# Side-chain replacements in a minibinder for a Bacillales protein

The target is a putative transcriptional regulator from Bacillales.

Target sequence: MSFDYKPFFKTLIDKEVTREQIKKDLQLSPATMAKLAKGENISMSVVDKLCDYLKCEVEDIISHVKSNKE

Starting binder sequence: KNNLSDAEIDRTISGFIAEVERLENKLNAAIANGESLDEVEAELRRLHTDAMGMLYYVRDQPDFRDIMEIIVEAIESLLRMVDEARARAAQ

This is the structural model for those sequences.
């Protein structure tokens, strides 16, 4: 079980922000973007920057993946 | 080459991310120490080739495809950093 950052990628689409633009503007490392896509851990300081940039809340960036439907 | 299970694809993708991170650290260290970038560039180009192959392999599986697209972008960013560092050193 891990965190899910699919909300982040959906928010990018909804706000019409490209991955290239946010990566450039926030100077996110290439490894950080790949970790977001795969659902690996990132720092909460990165999450803070994403929320500020996209003018959104944490739940627009992260959801907790549970063992559902079991 | 056989069909990969979802678990094998997931593990392979995690391996790509580990390699991107390792090569990013290696590139940064080589730049800081004034070392040749030839080895890290060769590793990045091999990883890029392998990542493009995996992207094609998962092209019909949107979740995996979307992840592999971002991994390829990450590798290409690191290759641009190599080019920039070499251009600066050639001054």
């Amino acid at each position: 079980m891990s965190f899910d950052y699919k909300p982040f990628f959906k928010t990018l689409i909804d706000k019409e922000v490209t991955r290239e633009q946010i990566k450039k503007d926030l100077q996110l490392s290439p490894a950080t973007m790949a970790k977001l896509a795969k659902g690996e851990n990132i720092s909460m300081s990165v999450v803070d920057k994403l929320c500020d940039y996209l003018k959104c809340e944490v739940e627009d960036i992260i959801s907790h993946v549970k063992s559902n439907k079991e | 080459k056989n069909n990969l299970s979802d678990a094998e694809i997931d593990r392979t993708i995690s391996g790509f991310i580990a390699e991107v991170e390792r090569l990013e650290n290696k590139l940064n260290a080589a730049i800081a120490n004034g070392e040749s970038l030839d080895e890290v560039e060769a590793e990045l180009r091999r990883l890029h080739t392998d990542a493009m192959g995996m992207l094609y392999y998962v092209r019909d599986q949107p979740d995996f495809r979307d992840i592999m697209e971002i991994i390829v972008e990450a590798i290409e960013s690191l290759l641009r950093m190599v080019d920039e560092a070499r251009a600066r050193a050639a001054q």

All structures and effects on binding described here come from computation, not experiment.

## 1. Ile71His

Replacing Ile71 with histidine in helix 3 of the starting binder, the first baseline, is expected to hurt. The isoleucine only grazes target Ala34, and with histidine the complex cannot be modelled reliably. A polar ring may be a poor substitute for an aliphatic side chain here, although there are no new contacts to confirm this.

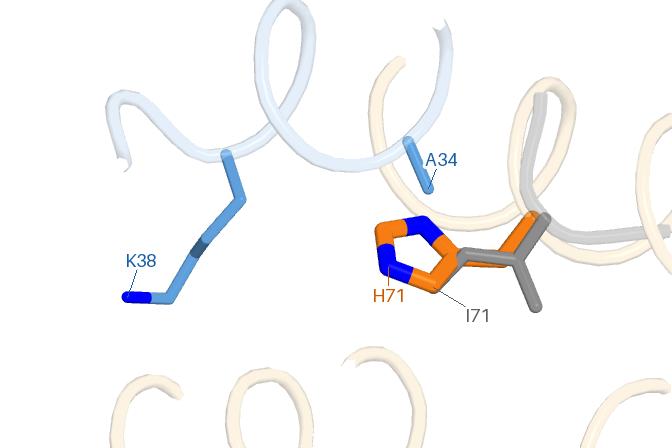
Ile71His near target Ala34 and Lys38, with the old side chain in gray, the new one in orange and target residues in blue. Only one of the repeated predictions is pictured each time, with dashes for its possible hydrogen bonds; the text counts only contacts that most of the models share.

## 2. Ala74Leu

The helix 3 replacement Ala74Leu is expected to hurt badly. The alanine methyl group rests against target Pro30, whereas the leucine variant yields no dependable binding arrangement. The helix probably lies too close to the proline ring to admit a larger side chain.

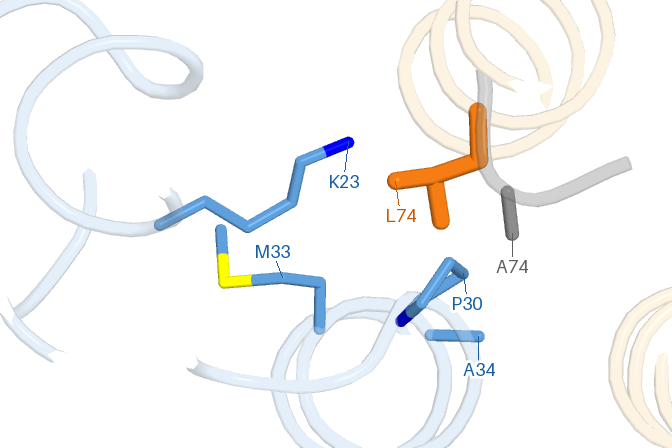
Ala74Leu with target Lys23, Pro30, Met33 and Ala34.

## 3. Ser77Asp

Ser77Asp, a turn farther along helix 3, is expected to help, and it joins the baseline. Serine hydrogen-bonds to target Lys23 and lies against Pro30. Aspartate keeps the proline contact and forms a salt bridge with the lysine, which apparently outweighs its proximity to the negative charge of target Glu20. Elsewhere, binder Glu73 gains its own salt bridge to target Lys23, and binder Glu24 gains a hydrogen bond to target Ser29.

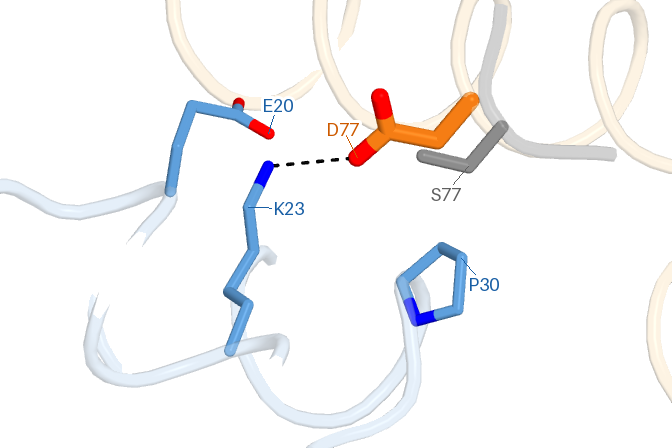
Ser77Asp with target Glu20, Lys23 and Pro30.

## 4. Glu73Lys/Met81Ile

Together, the helix 3 replacements Glu73Lys/Met81Ile are expected to hurt considerably. Binder Glu73 pairs with target Arg19 and Lys23 while sitting near Glu20. Lysine inverts this pattern, pairing with Glu20 but placing a positive charge beside Lys23. At binder position 81, a faint contact with target Pro30 disappears. The charge reversal is a plausible cause, but this variant cannot separate the two replacements.

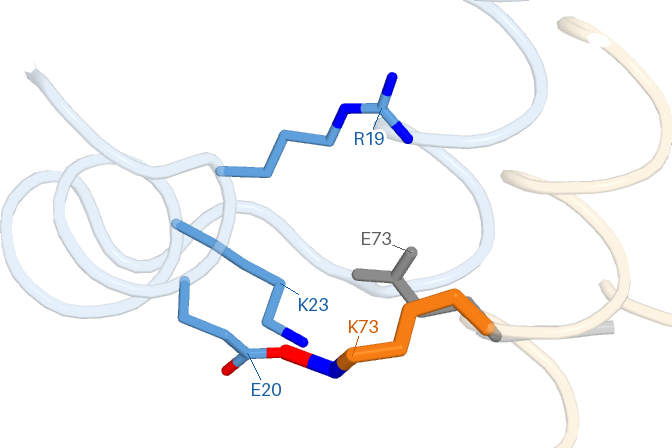
Glu73Lys with target Arg19, Glu20 and Lys23.

## 5. Ile17Val

In helix 1, Ile17Val is expected to help greatly and is carried forward. Isoleucine lies against target Ala34, Lys38 and Glu40, while valine in this model meets Ala34, Lys35 and Lys38. Both side chains are nonpolar and β-branched, but valine is one carbon smaller. It may let the helix settle more comfortably against the alanine and the aliphatic stems of the lysines.

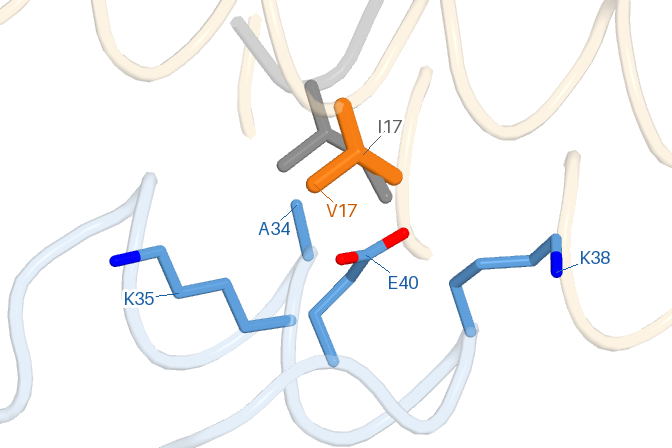
Ile17Val with target Ala34, Lys35, Lys38 and Glu40.

## 6. Glu69Val

Little change is expected from Glu69Val in helix 3, so the baseline stands. The glutamate has no lasting contact with the target, and valine merely brushes target Arg19. The salt bridge from binder Glu73 to target Lys23 is lost without evident cost, suggesting that this particular pairing is dispensable.

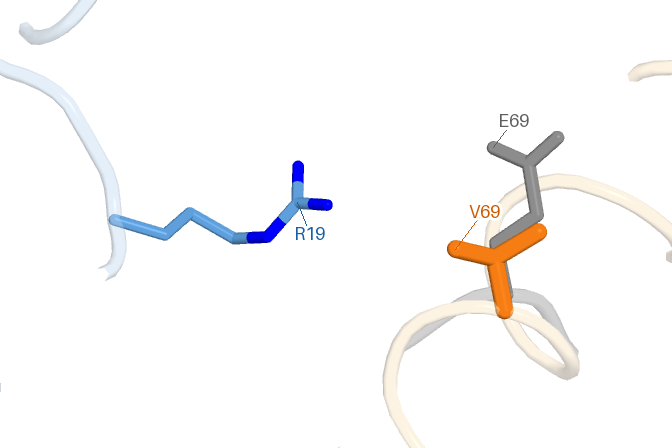
Glu69Val with target Arg19.

## 7. Glu39Gly/Ile70Val

The variant Glu39Gly/Ile70Val is expected to be neutral and is not retained. Binder position 39, in helix 2, makes no steady contact with either side chain. At position 70, in helix 3, valine reaches the same target residues as isoleucine: Phe9, Arg19, Met33 and Ala37. This largely nonpolar patch seems to accept a slightly smaller aliphatic group.

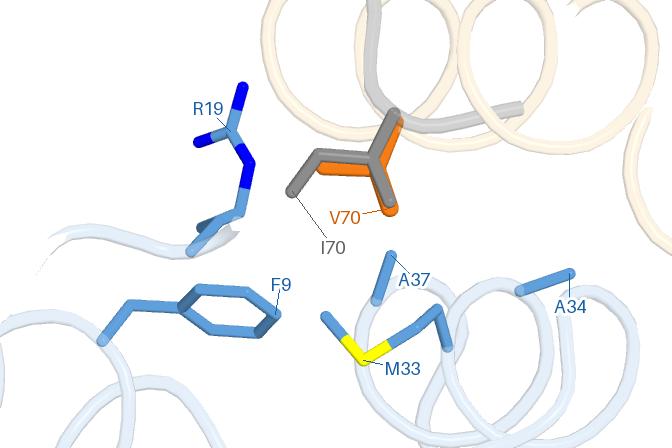
Ile70Val with target Phe9, Arg19, Met33, Ala34 and Ala37.

## 8. Val17Glu

Val17Glu is expected to hurt severely. Glutamate keeps valine's contacts with target Ala34, Lys35 and Lys38, but it forms no salt bridge with either lysine and reaches the like-charged Glu40. Binder Ile67 also loses contact with target Lys38. Both the extra length and the charge may be unwelcome at this closely packed site.

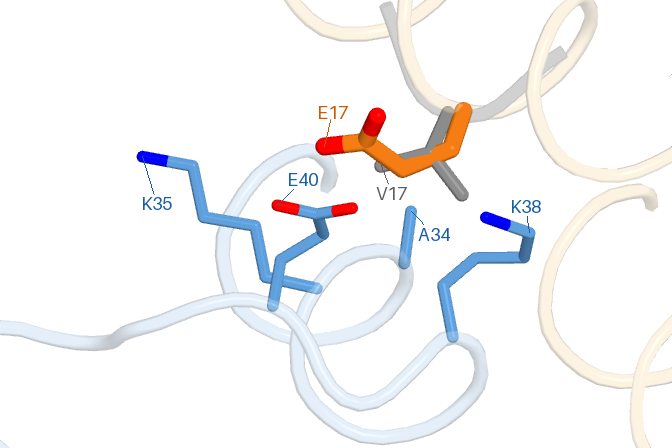
Val17Glu with target Ala34, Lys35, Lys38 and Glu40.

## 9. Asp10Ser

Near the beginning of helix 1, Asp10Ser is expected to make no real difference, and aspartate stays. Its salt bridge with target Lys38 becomes a hydrogen bond from serine. A neutral polar partner appears to serve this lysine about as well as a charged one.

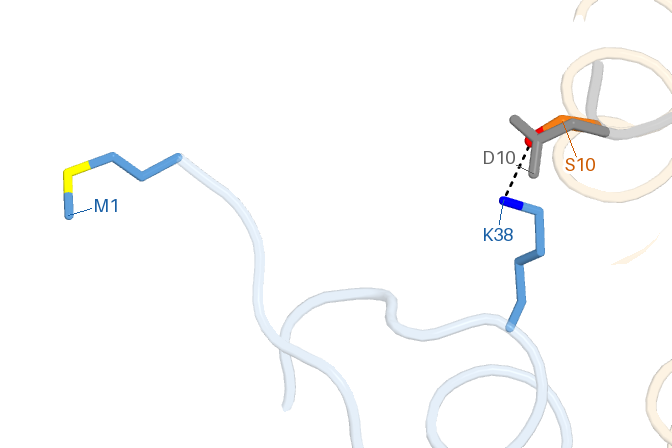
Asp10Ser with target Met1 and Lys38.

## 10. Asp10His

Asp10His is expected neither to help nor to hurt, leaving the baseline unchanged. Histidine also exchanges the salt bridge to target Lys38 for a hydrogen bond. Binder position 10 thus seems tolerant of differences in size as well as charge, at least among polar residues.

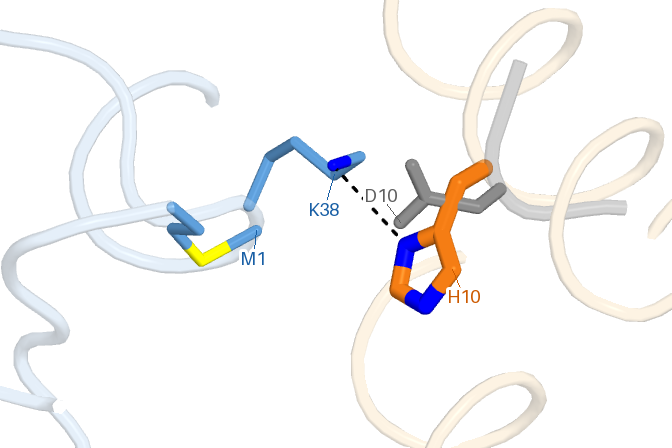
Asp10His with target Met1 and Lys38.

## 11. Asp77Pro

The replacement Asp77Pro is expected to hurt a great deal. The salt bridge to target Lys23 vanishes, and the contact with Pro30 becomes marginal. Binder Glu73 also loses its pairing with that lysine, while binder Val20 shifts from target Ala31 to Pro30 and binder Glu24 no longer rests on Ala31. Proline lacks the amide hydrogen used in helical hydrogen bonding, so distortion of helix 3 may compound the loss of charge.

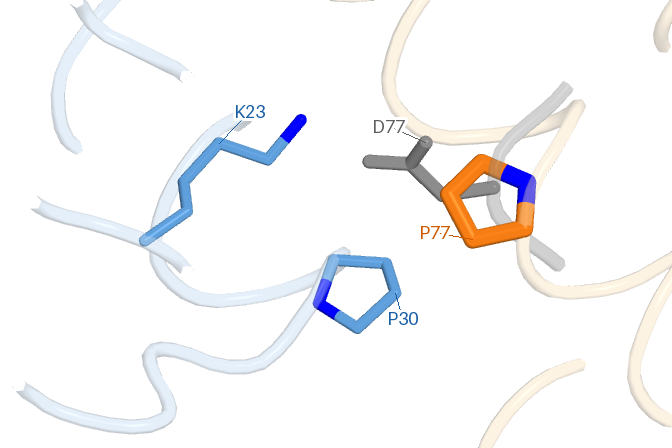
Asp77Pro with target Lys23 and Pro30.

## 12. Ala89Gln

No appreciable effect is expected from Ala89Gln, which is not kept. Neither side chain engages the target from this position at the end of helix 3, consistent with the neutral outcome.

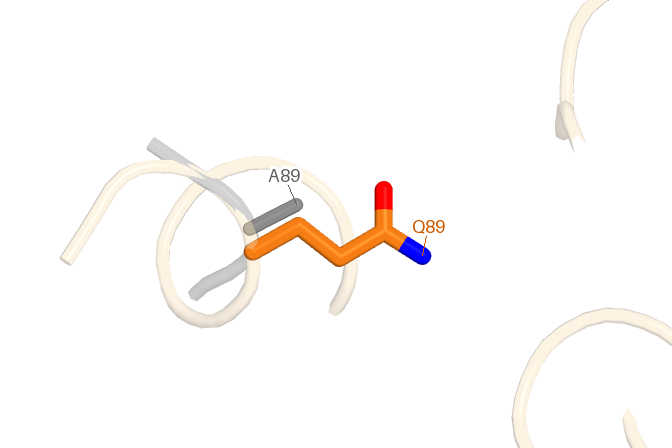
Ala89Gln, with no target residue near enough to be drawn.

## 13. Lys26Arg/Ile70Val

Lys26Arg/Ile70Val is expected to leave binding much as it is, and the baseline holds. Neither lysine nor arginine at position 26 in helix 1 has a stable partner on the target. Binder Val70 again preserves isoleucine's contacts with target Phe9, Arg19, Met33 and Ala37, supporting the view that either residue fits.

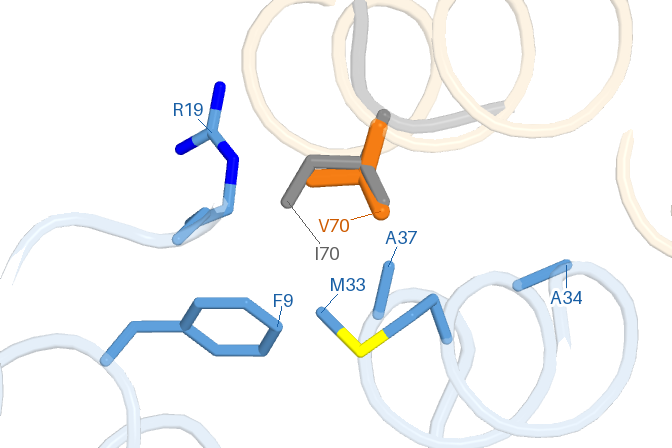
Ile70Val beside target Phe9, Arg19, Met33, Ala34 and Ala37.

## 14. Glu73Tyr

Glu73Tyr is expected to hurt markedly. Salt bridges with target Arg19 and Lys23 give way to a hydrogen bond with Glu20, and binder Ile70 loses contact with target Met33. Read alongside Glu73Lys/Met81Ile, this suggests that the site prefers an acidic residue. Target Arg19 may be the more important partner, since the Glu69Val variant loses the Lys23 bridge without penalty.

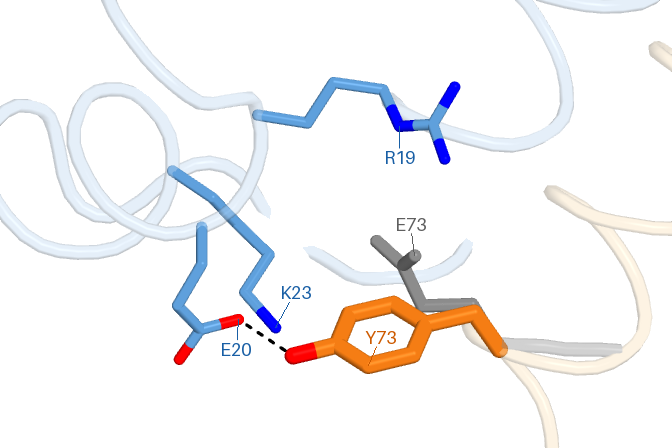
Glu73Tyr with target Arg19, Glu20 and Lys23.

## 15. Ile70Trp

Introducing tryptophan with Ile70Trp is expected to hurt substantially. The new side chain touches target Phe9, Arg19, Met33 and Ala37 just as isoleucine does, so these contacts alone do not explain the result. Elsewhere, binder Asp63 loses a salt bridge with target Lys6, and binder Asp77 is no longer near target Glu20. The bulky indole may be displacing helix 3.

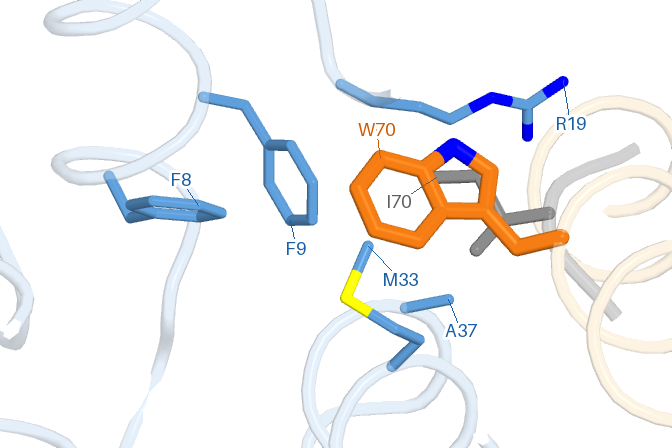
Ile70Trp with target Phe8, Phe9, Arg19, Met33 and Ala37.

## 16. Lys1Ser/Leu44Ile

The pair Lys1Ser/Leu44Ile is expected to help, and both replacements enter the baseline. Position 1, in the binder's terminal loop, and position 44, in helix 2, have no persistent target contact before or after. Across the interface, binder Val20 gains contact with target Pro30, and binder Ile71 with target Ala34. Meanwhile, binder Asp63 loses its bridge to target Lys6, and binder Ile70 parts from target Met33. An indirect adjustment of the helices is possible, but the contacts offer no clear explanation, and neither replacement can be credited alone.

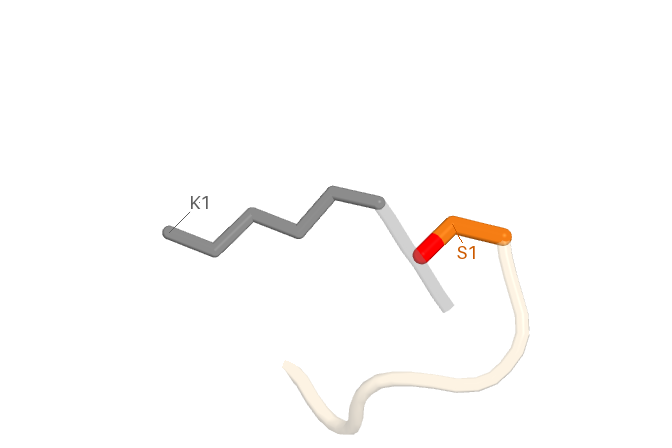
Lys1Ser, with the old binder superimposed on the new pose and no target residue near enough to be drawn.

## 17. Val17Lys

Val17Lys is expected to hurt sharply. In the present baseline, valine touches target Ala34, Lys35, Lys38 and Glu40. Lysine retains these neighbours and adds a salt bridge to Glu40, and binder Ile70 regains target Met33. However, binder Val20, Ile67 and Ile71 lose their contacts with target Ala31, Lys38 and Ala34, respectively. With both glutamate and lysine faring poorly, the site appears to value a compact nonpolar shape over charge pairing.

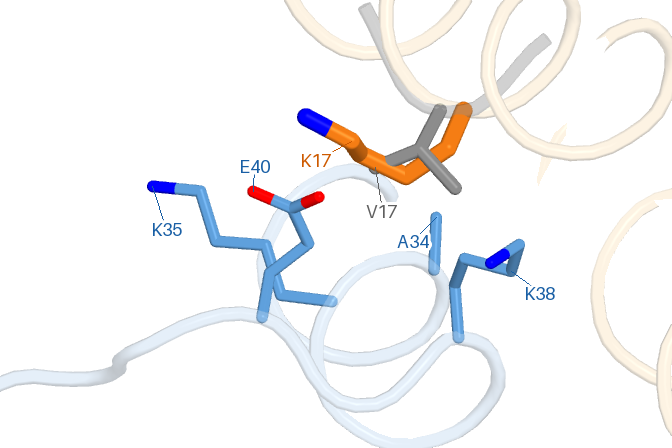
Val17Lys with target Ala34, Lys35, Lys38 and Glu40.

## 18. Val17Tyr

The aromatic replacement Val17Tyr is expected to hurt badly. Tyrosine meets the same target residues as valine, and binder Ile70 recovers target Met33, but binder Val20 and Ile71 separate from target Ala31 and Ala34, respectively. The resemblance to the lysine variant suggests that a large side chain here props the neighbouring surfaces apart.

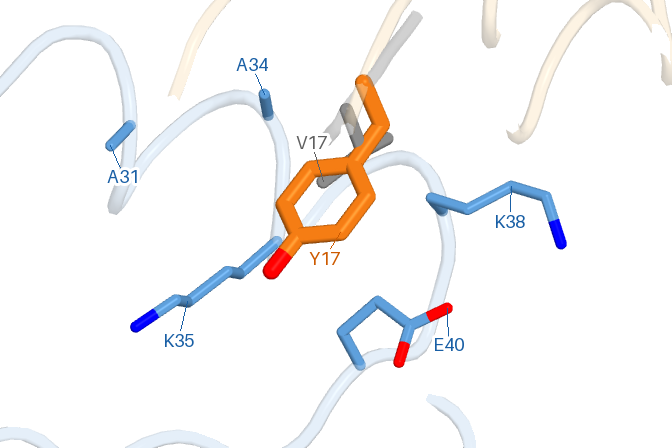
Val17Tyr with target Ala31, Ala34, Lys35, Lys38 and Glu40.

## 19. Val17Ile/Ala74Gly

In combination, Val17Ile/Ala74Gly is expected to hurt. Isoleucine keeps valine's target partners, while glycine only skims target Pro30, where alanine sits snugly. Binder Val20 loses target Ala34, and binder Glu24 loses hydrogen bonds to target Ser29 and the Ala31 backbone, although binder Ile70 regains target Met33. The earlier Ile17Val result implicates isoleucine. Glycine may add to the cost through poorer packing and low helix propensity, but its effect is not isolated.

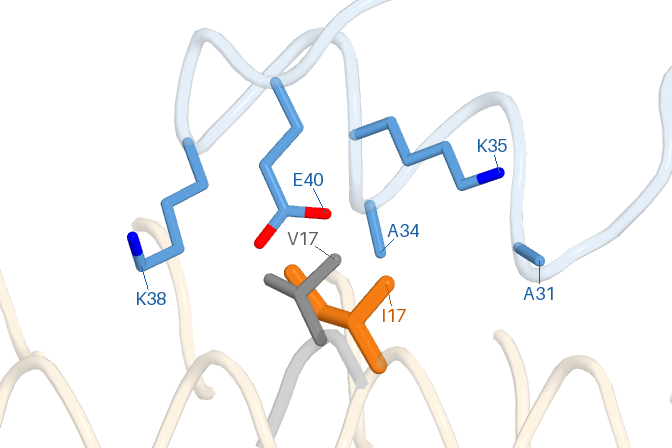
Val17Ile with target Ala31, Ala34, Lys35, Lys38 and Glu40.

## The resulting design and the target's preferences

The best design of the series is variant 16, which carries Lys1Ser/Ile17Val/Leu44Ile/Ser77Asp and is predicted to be far better than the starting binder.

Final binder sequence: SNNLSDAEIDRTISGFVAEVERLENKLNAAIANGESLDEVEAEIRRLHTDAMGMLYYVRDQPDFRDIMEIIVEAIEDLLRMVDEARARAAQ

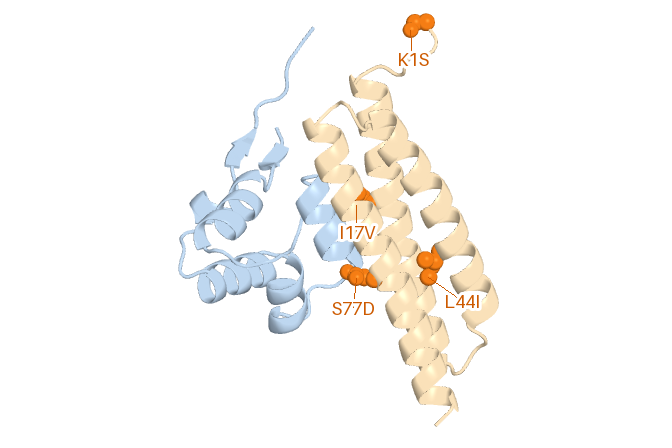
The final complex, with the target in pale blue, the binder in pale orange and side chains that differ from the start as orange spheres.

The predictions favor a binder whose helices 1 and 3 lay compact nonpolar side chains against the target surface from Pro30 to Lys38. Valine is the best residue tried at binder position 17. Alanine suits position 74, opposite target Pro30, and either isoleucine or valine suits position 70, beside target Phe9 and Ala37. Isoleucine is preferred to histidine at position 71. Binder Ile13, Val20, Ile67, Leu78 and Met81 complete the modelled packing, though none is varied alone.

Around this core, the predictions favor acidic residues at binder positions 73 and 77, facing the basic patch of target Arg19 and Lys23. At position 10, aspartate, serine and histidine serve about equally as polar partners for target Lys38. Further polar links, not tested by replacement, join binder Ser14 to target Lys38, binder Glu21 to target Lys35, and binder Glu24 to target Ser29 and Ala31.

The predictions disfavor larger or charged residues at binder position 17, tryptophan at 70, leucine at 74, loss of the acid at 73 and proline at 77. Against this target, a close fit at the centre of the interface appears to be worth more than an extra interaction made by a longer side chain.